A glutamate on a surface helix stands out at this site on cobalamin synthesis protein P47K from Betaproteobacteria, because the starting binder, a 125-residue nanobody, gathers its CDR1 and CDR2 loops around it. All structures and binding effects here are computed estimates that only experiments could confirm.

The target sequence: MHHHRDDIHSFVFESERAFDPMKLERYIGSLTSVYGPDMLRYKGVLYLDGVDRRVVFQGVHMLAVSDALDPWGTRTPSSKIVFIGRNLPEEAICRGLATCLVR

The starting nanobody: QVQLQESGGGLVQAGGSLRLSCAASGGTFILNLMGWFRQAPGKEREFVAASSRFLGFKYYADSVRGRFTISRDNAKNTVYLEMNSLKPEDTAVYYCAASTPDGTYDPDGDFYDFWGQGTQVTVSS

Predicted starting complex, target first:
Amino acid sequence: MHHHRDDIHSFVFESERAFDPMKLERYIGSLTSVYGPDMLRYKGVLYLDGVDRRVVFQGVHMLAVSDALDPWGTRTPSSKIVFIGRNLPEEAICRGLATCLVR
Amino acid sequence: QVQLQESGGGLVQAGGSLRLSCAASGGTFILNLMGWFRQAPGKEREFVAASSRFLGFKYYADSVRGRFTISRDNAKNTVYLEMNSLKPEDTAVYYCAASTPDGTYDPDGDFYDFWGQGTQVTVSS
Repeated sequence: MHHHRDDIHSFVFESERAFDPMKLERYIGSLTSVYGPDMLRYKGVLYLDGVDRRVVFQGVHMLAVSDALDPWGTRTPSSKIVFIGRNLPEEAICRGLATCLVR
Repeated sequence: QVQLQESGGGLVQAGGSLRLSCAASGGTFILNLMGWFRQAPGKEREFVAASSRFLGFKYYADSVRGRFTISRDNAKNTVYLEMNSLKPEDTAVYYCAASTPDGTYDPDGDFYDFWGQGTQVTVSS
């Protein structure tokens, strides 16, 4: 059998549907509580319902920060979040993020 | 088990100010949402304000926007509500509420896991 190396990989979540800010806040809490040690980096731009500005979100492990940037202006609002980590369950994380989208 | 304790309520004249505090205790925890609700006699409990930990946003009901300010001190697990330009219609029991991150996220569940006992605010004309 081949010798395994650490499984560090990345994946991206994208959506043109806005996030519910309160659902997303709760989900980020659960995500970092469960997977924080293995989330080496995560960063992205968030489209939040009720917020007219682009929101930058980034973190390392359990430590996350956000900041509001310029307005969306003429851009089509969308979220894009990149995750980099060890053995992260991509499908489960993306499904969880999808539950935070408004309809 | 997280316990929330409100303080700072009381009687104040219309136009006055009060500062409510809510301290969380009962173990080692991180609180992601912390907020304030109020309930006047005979009315449904209504949202007042909330502060998010990870996204860093502050949310206000339209009826209090511009008059109330929410803030939090994460080192003390405490949330505050500065209430200015108080009106008789602000008279209510004010409740603190909070959520904690855990591995059992339920997308259909309540936003808040813990509630305080409430503190009375009475605004006289």

That glutamate is the target's Glu25, and its neighbor Arg26 faces the binder's CDR3. Numbering runs sequentially along each chain and follows no antibody scheme. Every replacement is made in the binder, and the residues it touches are the target's. Each step is compared with the current lead, the best design so far.

Should we worry about G109Y, which replaces a CDR3 glycine that has no lasting contact with the target? Yes, binding is predicted to worsen sharply. The variant cannot be placed on the target with confidence. Glycine permits backbone turns that other residues resist, so the loop may need it to hold its shape.

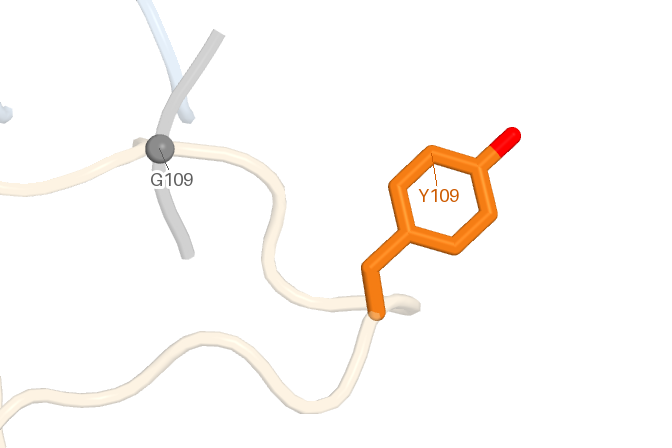
G109Y laid onto the earlier design's pose, with no target residue near enough to draw; close-ups show the old side chain in gray, the new in orange and target residues in blue. Here and below, any dashes link polar atoms that lie close in one sampled model; the description keeps to bonds found in a majority of the models.

Would F54I, G103I and F111T together mature affinity? In CDR2, Phe54 rests on Glu25, Ile28 and Gly29, with a backbone hydrogen bond to Glu25. In CDR3, Gly103 grazes Val34, and Phe111 lies against Met22, Lys23 and Arg26. Yes, predicted affinity improves, and all three are carried forward.

Ile54 gives up only Gly29, Ile103 brushes Ser30 and Val34, and Thr111 keeps Met22, while the binder's Leu33 shifts from Arg26 to Met22. Shedding aromatic bulk may let the loops settle against the helix, but no single replacement can take the credit.

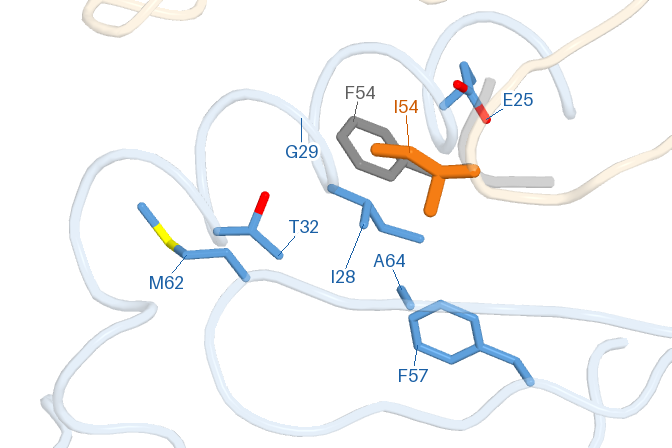
F54I, with target residues including Glu25, Ile28 and Gly29.

Is there any benefit from D102P, at a CDR3 aspartate that makes a backbone hydrogen bond with Ser30? Yes, a predicted benefit, and this becomes the current lead. Pro102 keeps the bond and packs against Arg26 and Ser30, and the binder's Leu33 regains Arg26. Proline probably steadies the loop while offering a compact nonpolar surface to the helix.

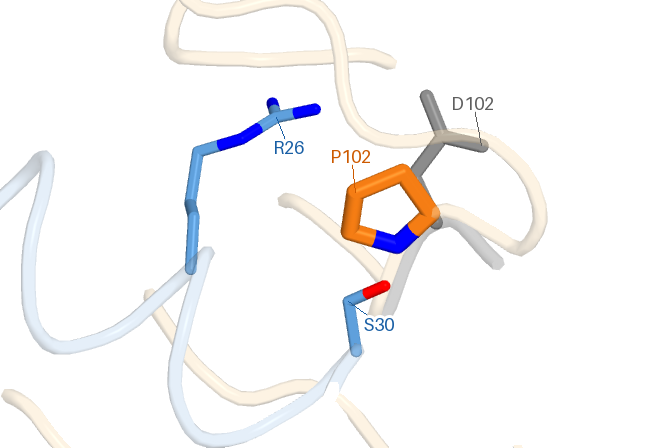
D102P, with the target's Arg26 and Ser30.

Suppose someone claims that Y105S, replacing the CDR3 tyrosine that lies on Arg26 and Tyr27, beats the current lead. Do we agree? We disagree, since it is predicted to bind far worse. Ser105 only skims Tyr27 and loses Arg26. A broad ring can cover an arginine and an aromatic neighbor together, and serine is probably too small to do so.

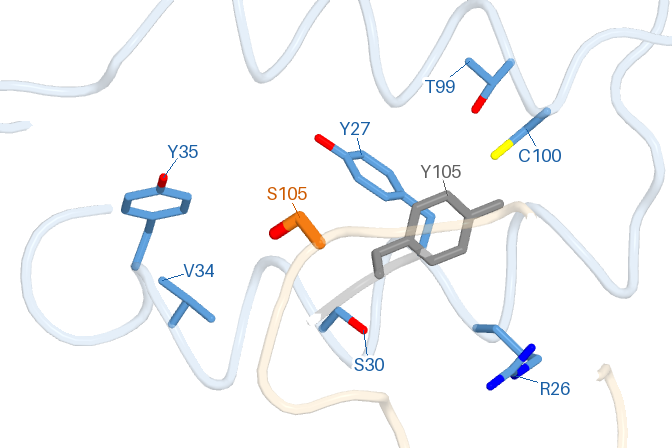
Y105S, with target residues including Arg26, Tyr27 and Cys100.

Is S52T, which adds a methyl group to a CDR2 serine resting on Glu25, cause for concern? Yes, predicted binding falls steeply. Thr52 gains a hydrogen bond to Glu25, yet the binder's Leu33 and Tyr105 both lose Arg26. In this design the branched side chain may nudge the loops out of place, costing more than the new bond returns.

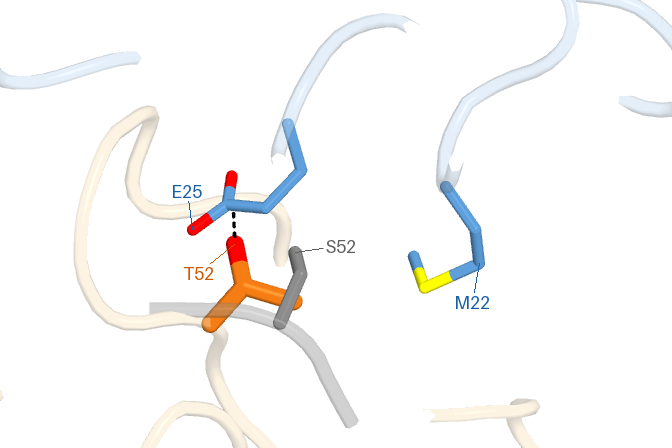
S52T, with the target's Met22 and Glu25.

Does D110E count as affinity maturation, lengthening a CDR3 aspartate with a backbone hydrogen bond to Arg26? No, predicted affinity stays flat, and the lead stands. Glu110 keeps the same bond, which plausibly depends little on side-chain length.

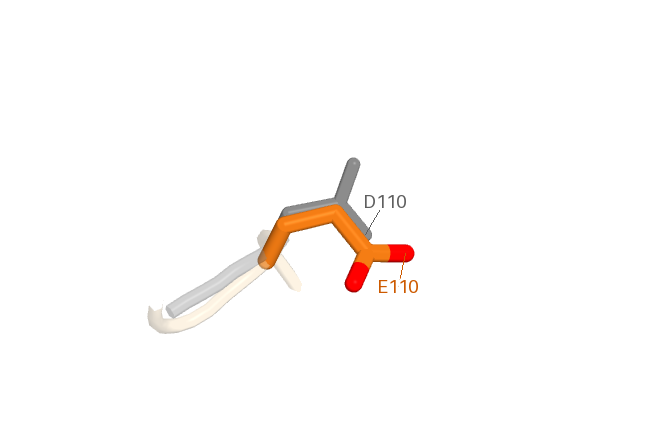
D110E, with no target residue near enough to draw.

Do we gain anything from P101F, at the CDR3 proline that sits on Gly29? Nothing, it is a large predicted liability. No reliable binding arrangement emerges. A glycine lets a partner come very close to the helix, so phenylalanine may not fit, and the loop also loses proline's stiffness.

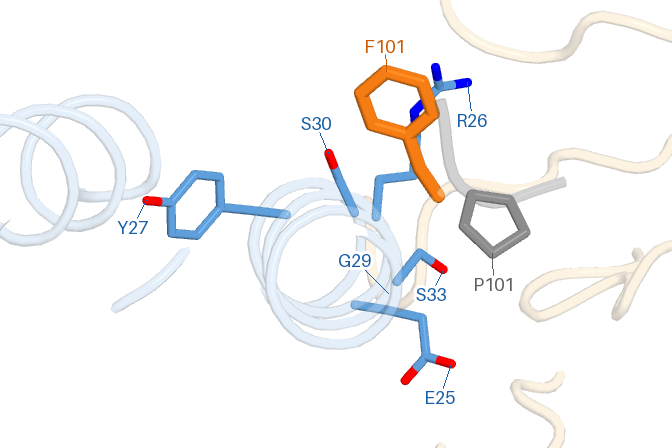
P101F laid onto the earlier design's pose, with target residues including Arg26, Gly29 and Ser30.

Would you accept that P102L, Y105F and T111S together make a better binder? Pro102 touches Arg26 and Ser30, Tyr105 covers Arg26 and Tyr27, and Thr111 meets Met22 while making a backbone hydrogen bond with Arg26. You should not, as modelled binding is much worse.

Phe105 extends to Lys23 and Cys100, but Leu102 has no persistent contact, Ser111 merely grazes Lys23 and Arg26, and the binder's Leu33 loses Arg26. CDR3 seems to loosen on the helix, though this step alone cannot say which replacement is responsible.

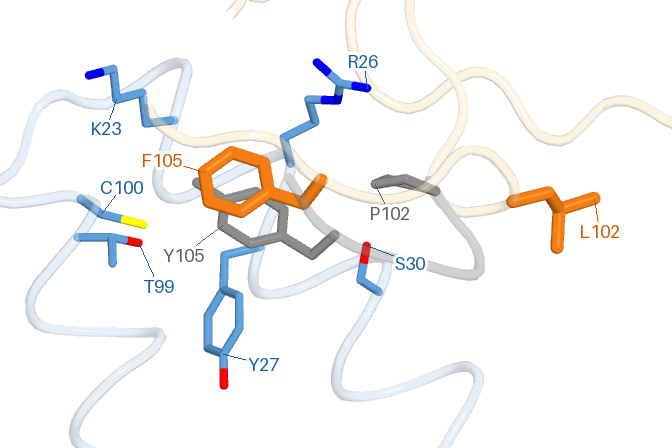
Y105F and P102L, with target residues including Arg26, Tyr27, Ser30 and Cys100.

Need we worry about Y105F alone, which takes the hydroxyl off the ring lying on Arg26 and Tyr27? No, it seems to leave predicted binding alone, and the lead keeps its tyrosine. Phe105 holds both contacts and adds Cys100. The ring appears to be what matters, so the previous loss more likely comes from P102L, T111S or the combination.

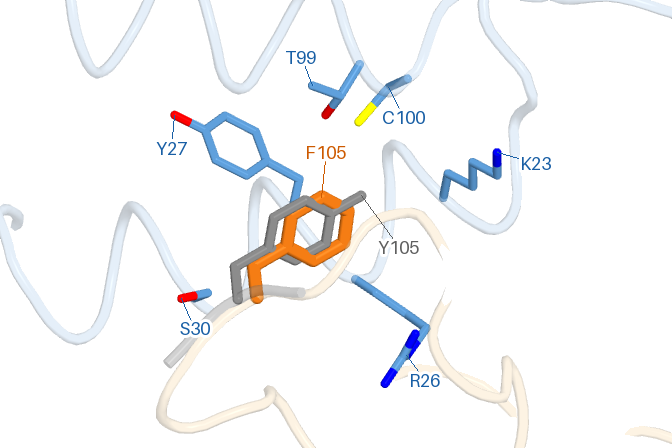
Y105F, with target residues including Arg26, Tyr27 and Cys100.

Would R53P, L55I and F57K, all in CDR2, be an affinity-maturing set? Arg53 and Leu55 make backbone hydrogen bonds with Glu25, Leu55 also bonds with Ser66 and packs on Leu24 and Glu25, and Phe57 covers Pro21 and Met22. No, they badly erode predicted affinity.

The variant finds no convincing position on the target. Proline cannot donate a backbone hydrogen bond, isoleucine branches close to the backbone, and lysine brings charge to a nonpolar patch. Any of these could be the cause.

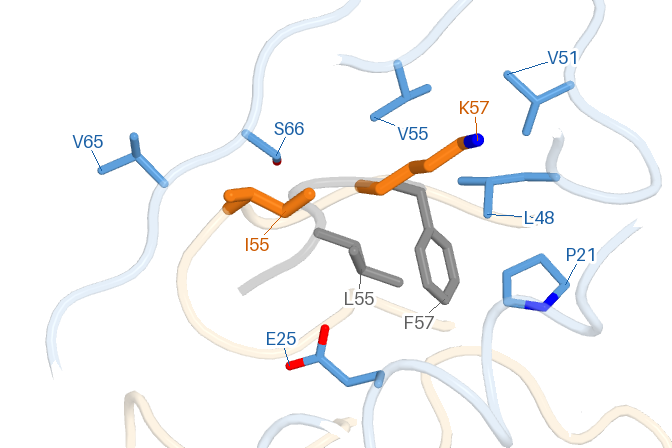
L55I and F57K laid onto the earlier design's pose, with target residues including Pro21, Glu25 and Ser66.

Does Y59L help, replacing the CDR2 tyrosine that leans on Met22? Yes, binding is predicted to improve, and this becomes the current lead. Leu59 rests on Pro21 instead, and the binder's Phe57 gains contact with Glu25. A smaller nonpolar side chain may suit the start of the helix and leave its neighbor room to settle.

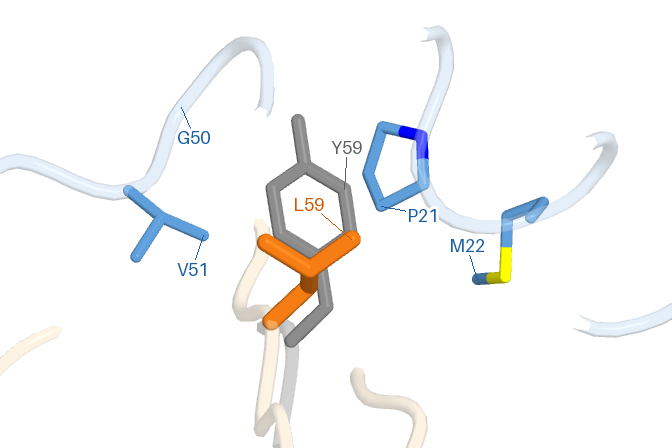
Y59L, with the target's Pro21, Met22, Gly50 and Val51.

Consider the claim that F57V, shrinking the CDR2 ring on Pro21, Met22 and Glu25, improves on the lead. Agree or disagree? Disagree, for predicted binding is about equal, and the lead stays. Val57 moves to Val51, while the binder's Leu55 picks up Pro21, Leu59 picks up Met22 and Ala50 loses Met22. The neighbors appear to cover what the ring leaves behind.

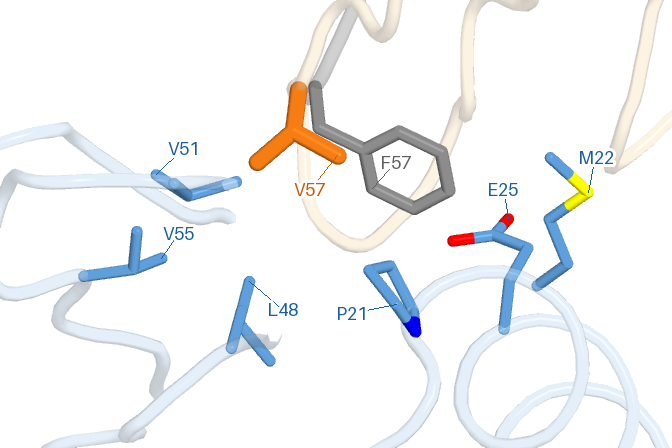
F57V, with target residues including Pro21, Met22, Glu25 and Val51.

Should N32R worry us, at a CDR1 asparagine that lies against Glu25? Yes, binding is predicted to worsen. Arg32 touches Glu25 but forms no salt bridge. The binder's Leu59 gains Gly50, while Pro102 stops packing on Ser30. The long side chain may disturb CDR3 without making use of its charge.

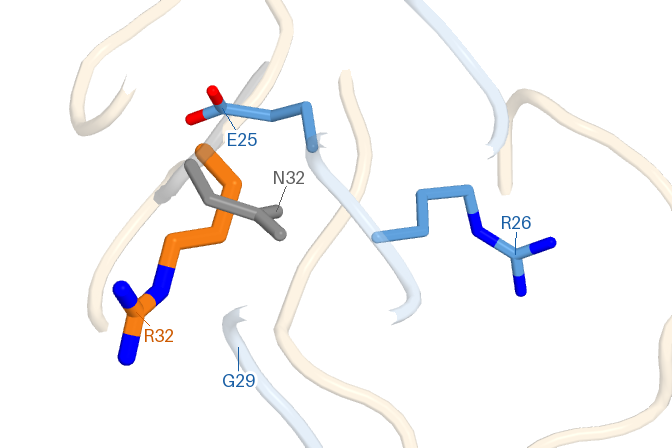
N32R, with the target's Glu25, Arg26 and Gly29.

Does I54T mature affinity, at a CDR2 isoleucine that packs on Glu25 and Ile28 and has backbone hydrogen bonds with Glu25 and Ser66? No, computed affinity holds level, and the lead keeps isoleucine. Thr54 preserves the backbone bonds and trades the packing for another hydrogen bond to Glu25, apparently an even exchange.

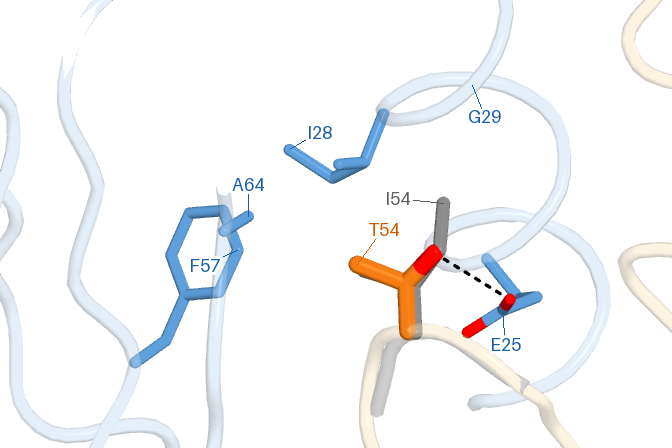
I54T, with target residues including Glu25, Ile28 and Gly29.

Is anything gained by D110N, which removes the charge from the aspartate bonded through backbone to Arg26? No benefit and no harm are predicted, so the lead is unchanged. Asn110 keeps the bond. Taken with the glutamate result, this suggests that neither the charge nor the exact length matters much here.

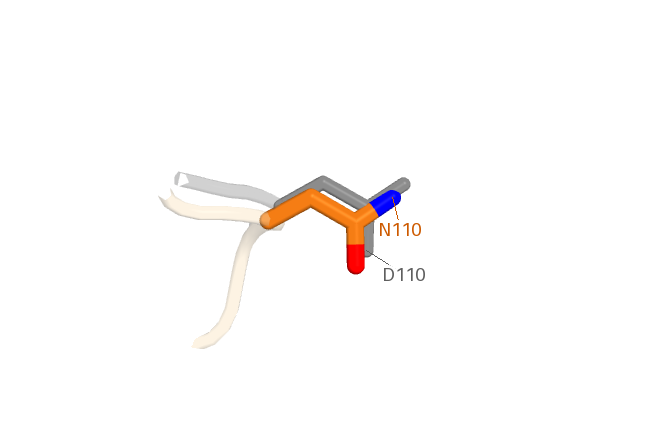
D110N, with no target residue near enough to draw.

Do you agree that S52T, F57V and T104Y together give a better binder? Ser52 rests on Glu25, Phe57 covers Pro21, Met22 and Glu25, and Thr104 in CDR3 has no regular partner. The prediction disagrees, putting it about level with the lead, which stays.

Thr52 packs on Glu25 without the hydrogen bond, Val57 reaches Leu48 and Val51, and Tyr104 stays clear of the target. The binder's Leu55 gains Pro21, and Leu59 and Tyr112 gain Met22. Threonine's earlier cost evidently depends on context. The smaller residues now at 57 and 59 might make room for it, but this step does not isolate the cause.

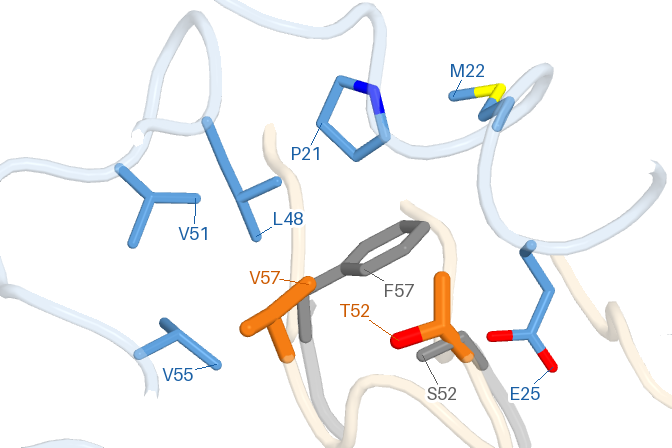
F57V and S52T, with target residues including Met22, Glu25, Leu48 and Val51.

Is there reason to worry about Y105E, which puts an acid in place of the ring on Arg26, Tyr27 and Cys100? Yes, predicted binding drops heavily. Glu105 touches only Tyr27 and makes no salt bridge with Arg26, while the binder's Ala50 loses Met22 and Pro107 loses Thr99. As with serine, the missing aromatic surface is the likely reason.

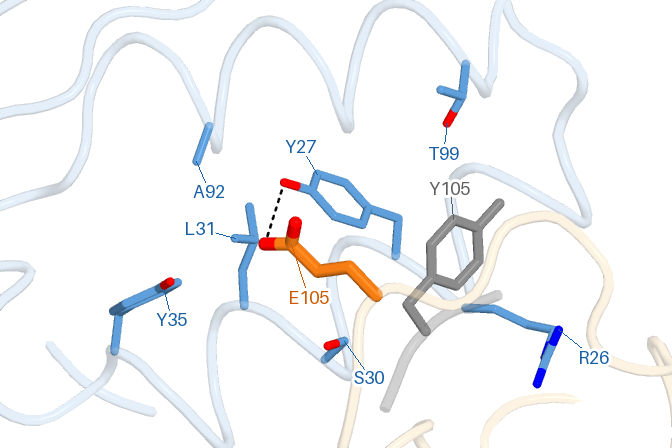
Y105E, with target residues including Arg26, Tyr27 and Thr99.

The best design overall carries F54I, Y59L, D102P, G103I and F111T. It is predicted to bind far better than the starting nanobody, with moderate confidence in the modelled interface.

Its sequence: QVQLQESGGGLVQAGGSLRLSCAASGGTFILNLMGWFRQAPGKEREFVAASSRILGFKLYADSVRGRFTISRDNAKNTVYLEMNSLKPEDTAVYYCAASTPPITYDPDGDTYDFWGQGTQVTVSS

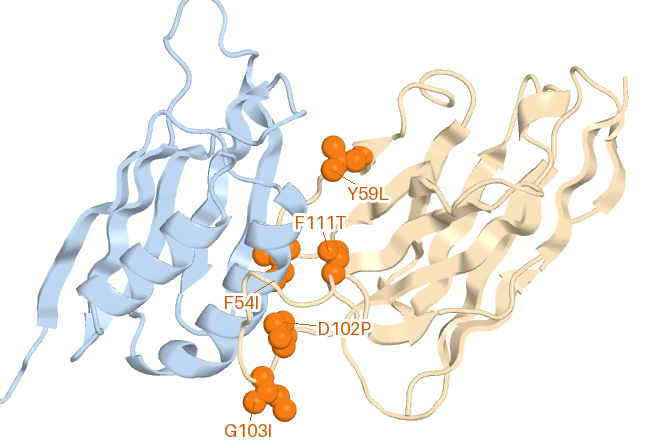
The whole final complex, with the target in pale blue, the binder in pale orange and the side chains that differ from the start as orange spheres.

So what does this target want from a binder? The predictions favor a close fit along the helix from its Pro21 to its Ser30. Binder positions 53 to 55 hold the target's Glu25 through backbone hydrogen bonds, with isoleucine or threonine serving at 54. The target's Pro21 and Met22 suit nonpolar partners, with leucine preferred to tyrosine at binder position 59, and phenylalanine or valine acceptable at 57. In CDR3, the predictions favor prolines at 101 and 102 and an aromatic ring at 105 over the target's Arg26 and Tyr27, while 110 accepts aspartate, glutamate or asparagine.

They argue against a bulky ring at binder position 101 or 109, a small or acidic residue at 105, and arginine at 32, and they make threonine at 52 a risk that depends on its surroundings. Placing an opposite charge near the target's Glu25 or Arg26 earns no predicted gain in these steps, so shape and packing appear the better guide.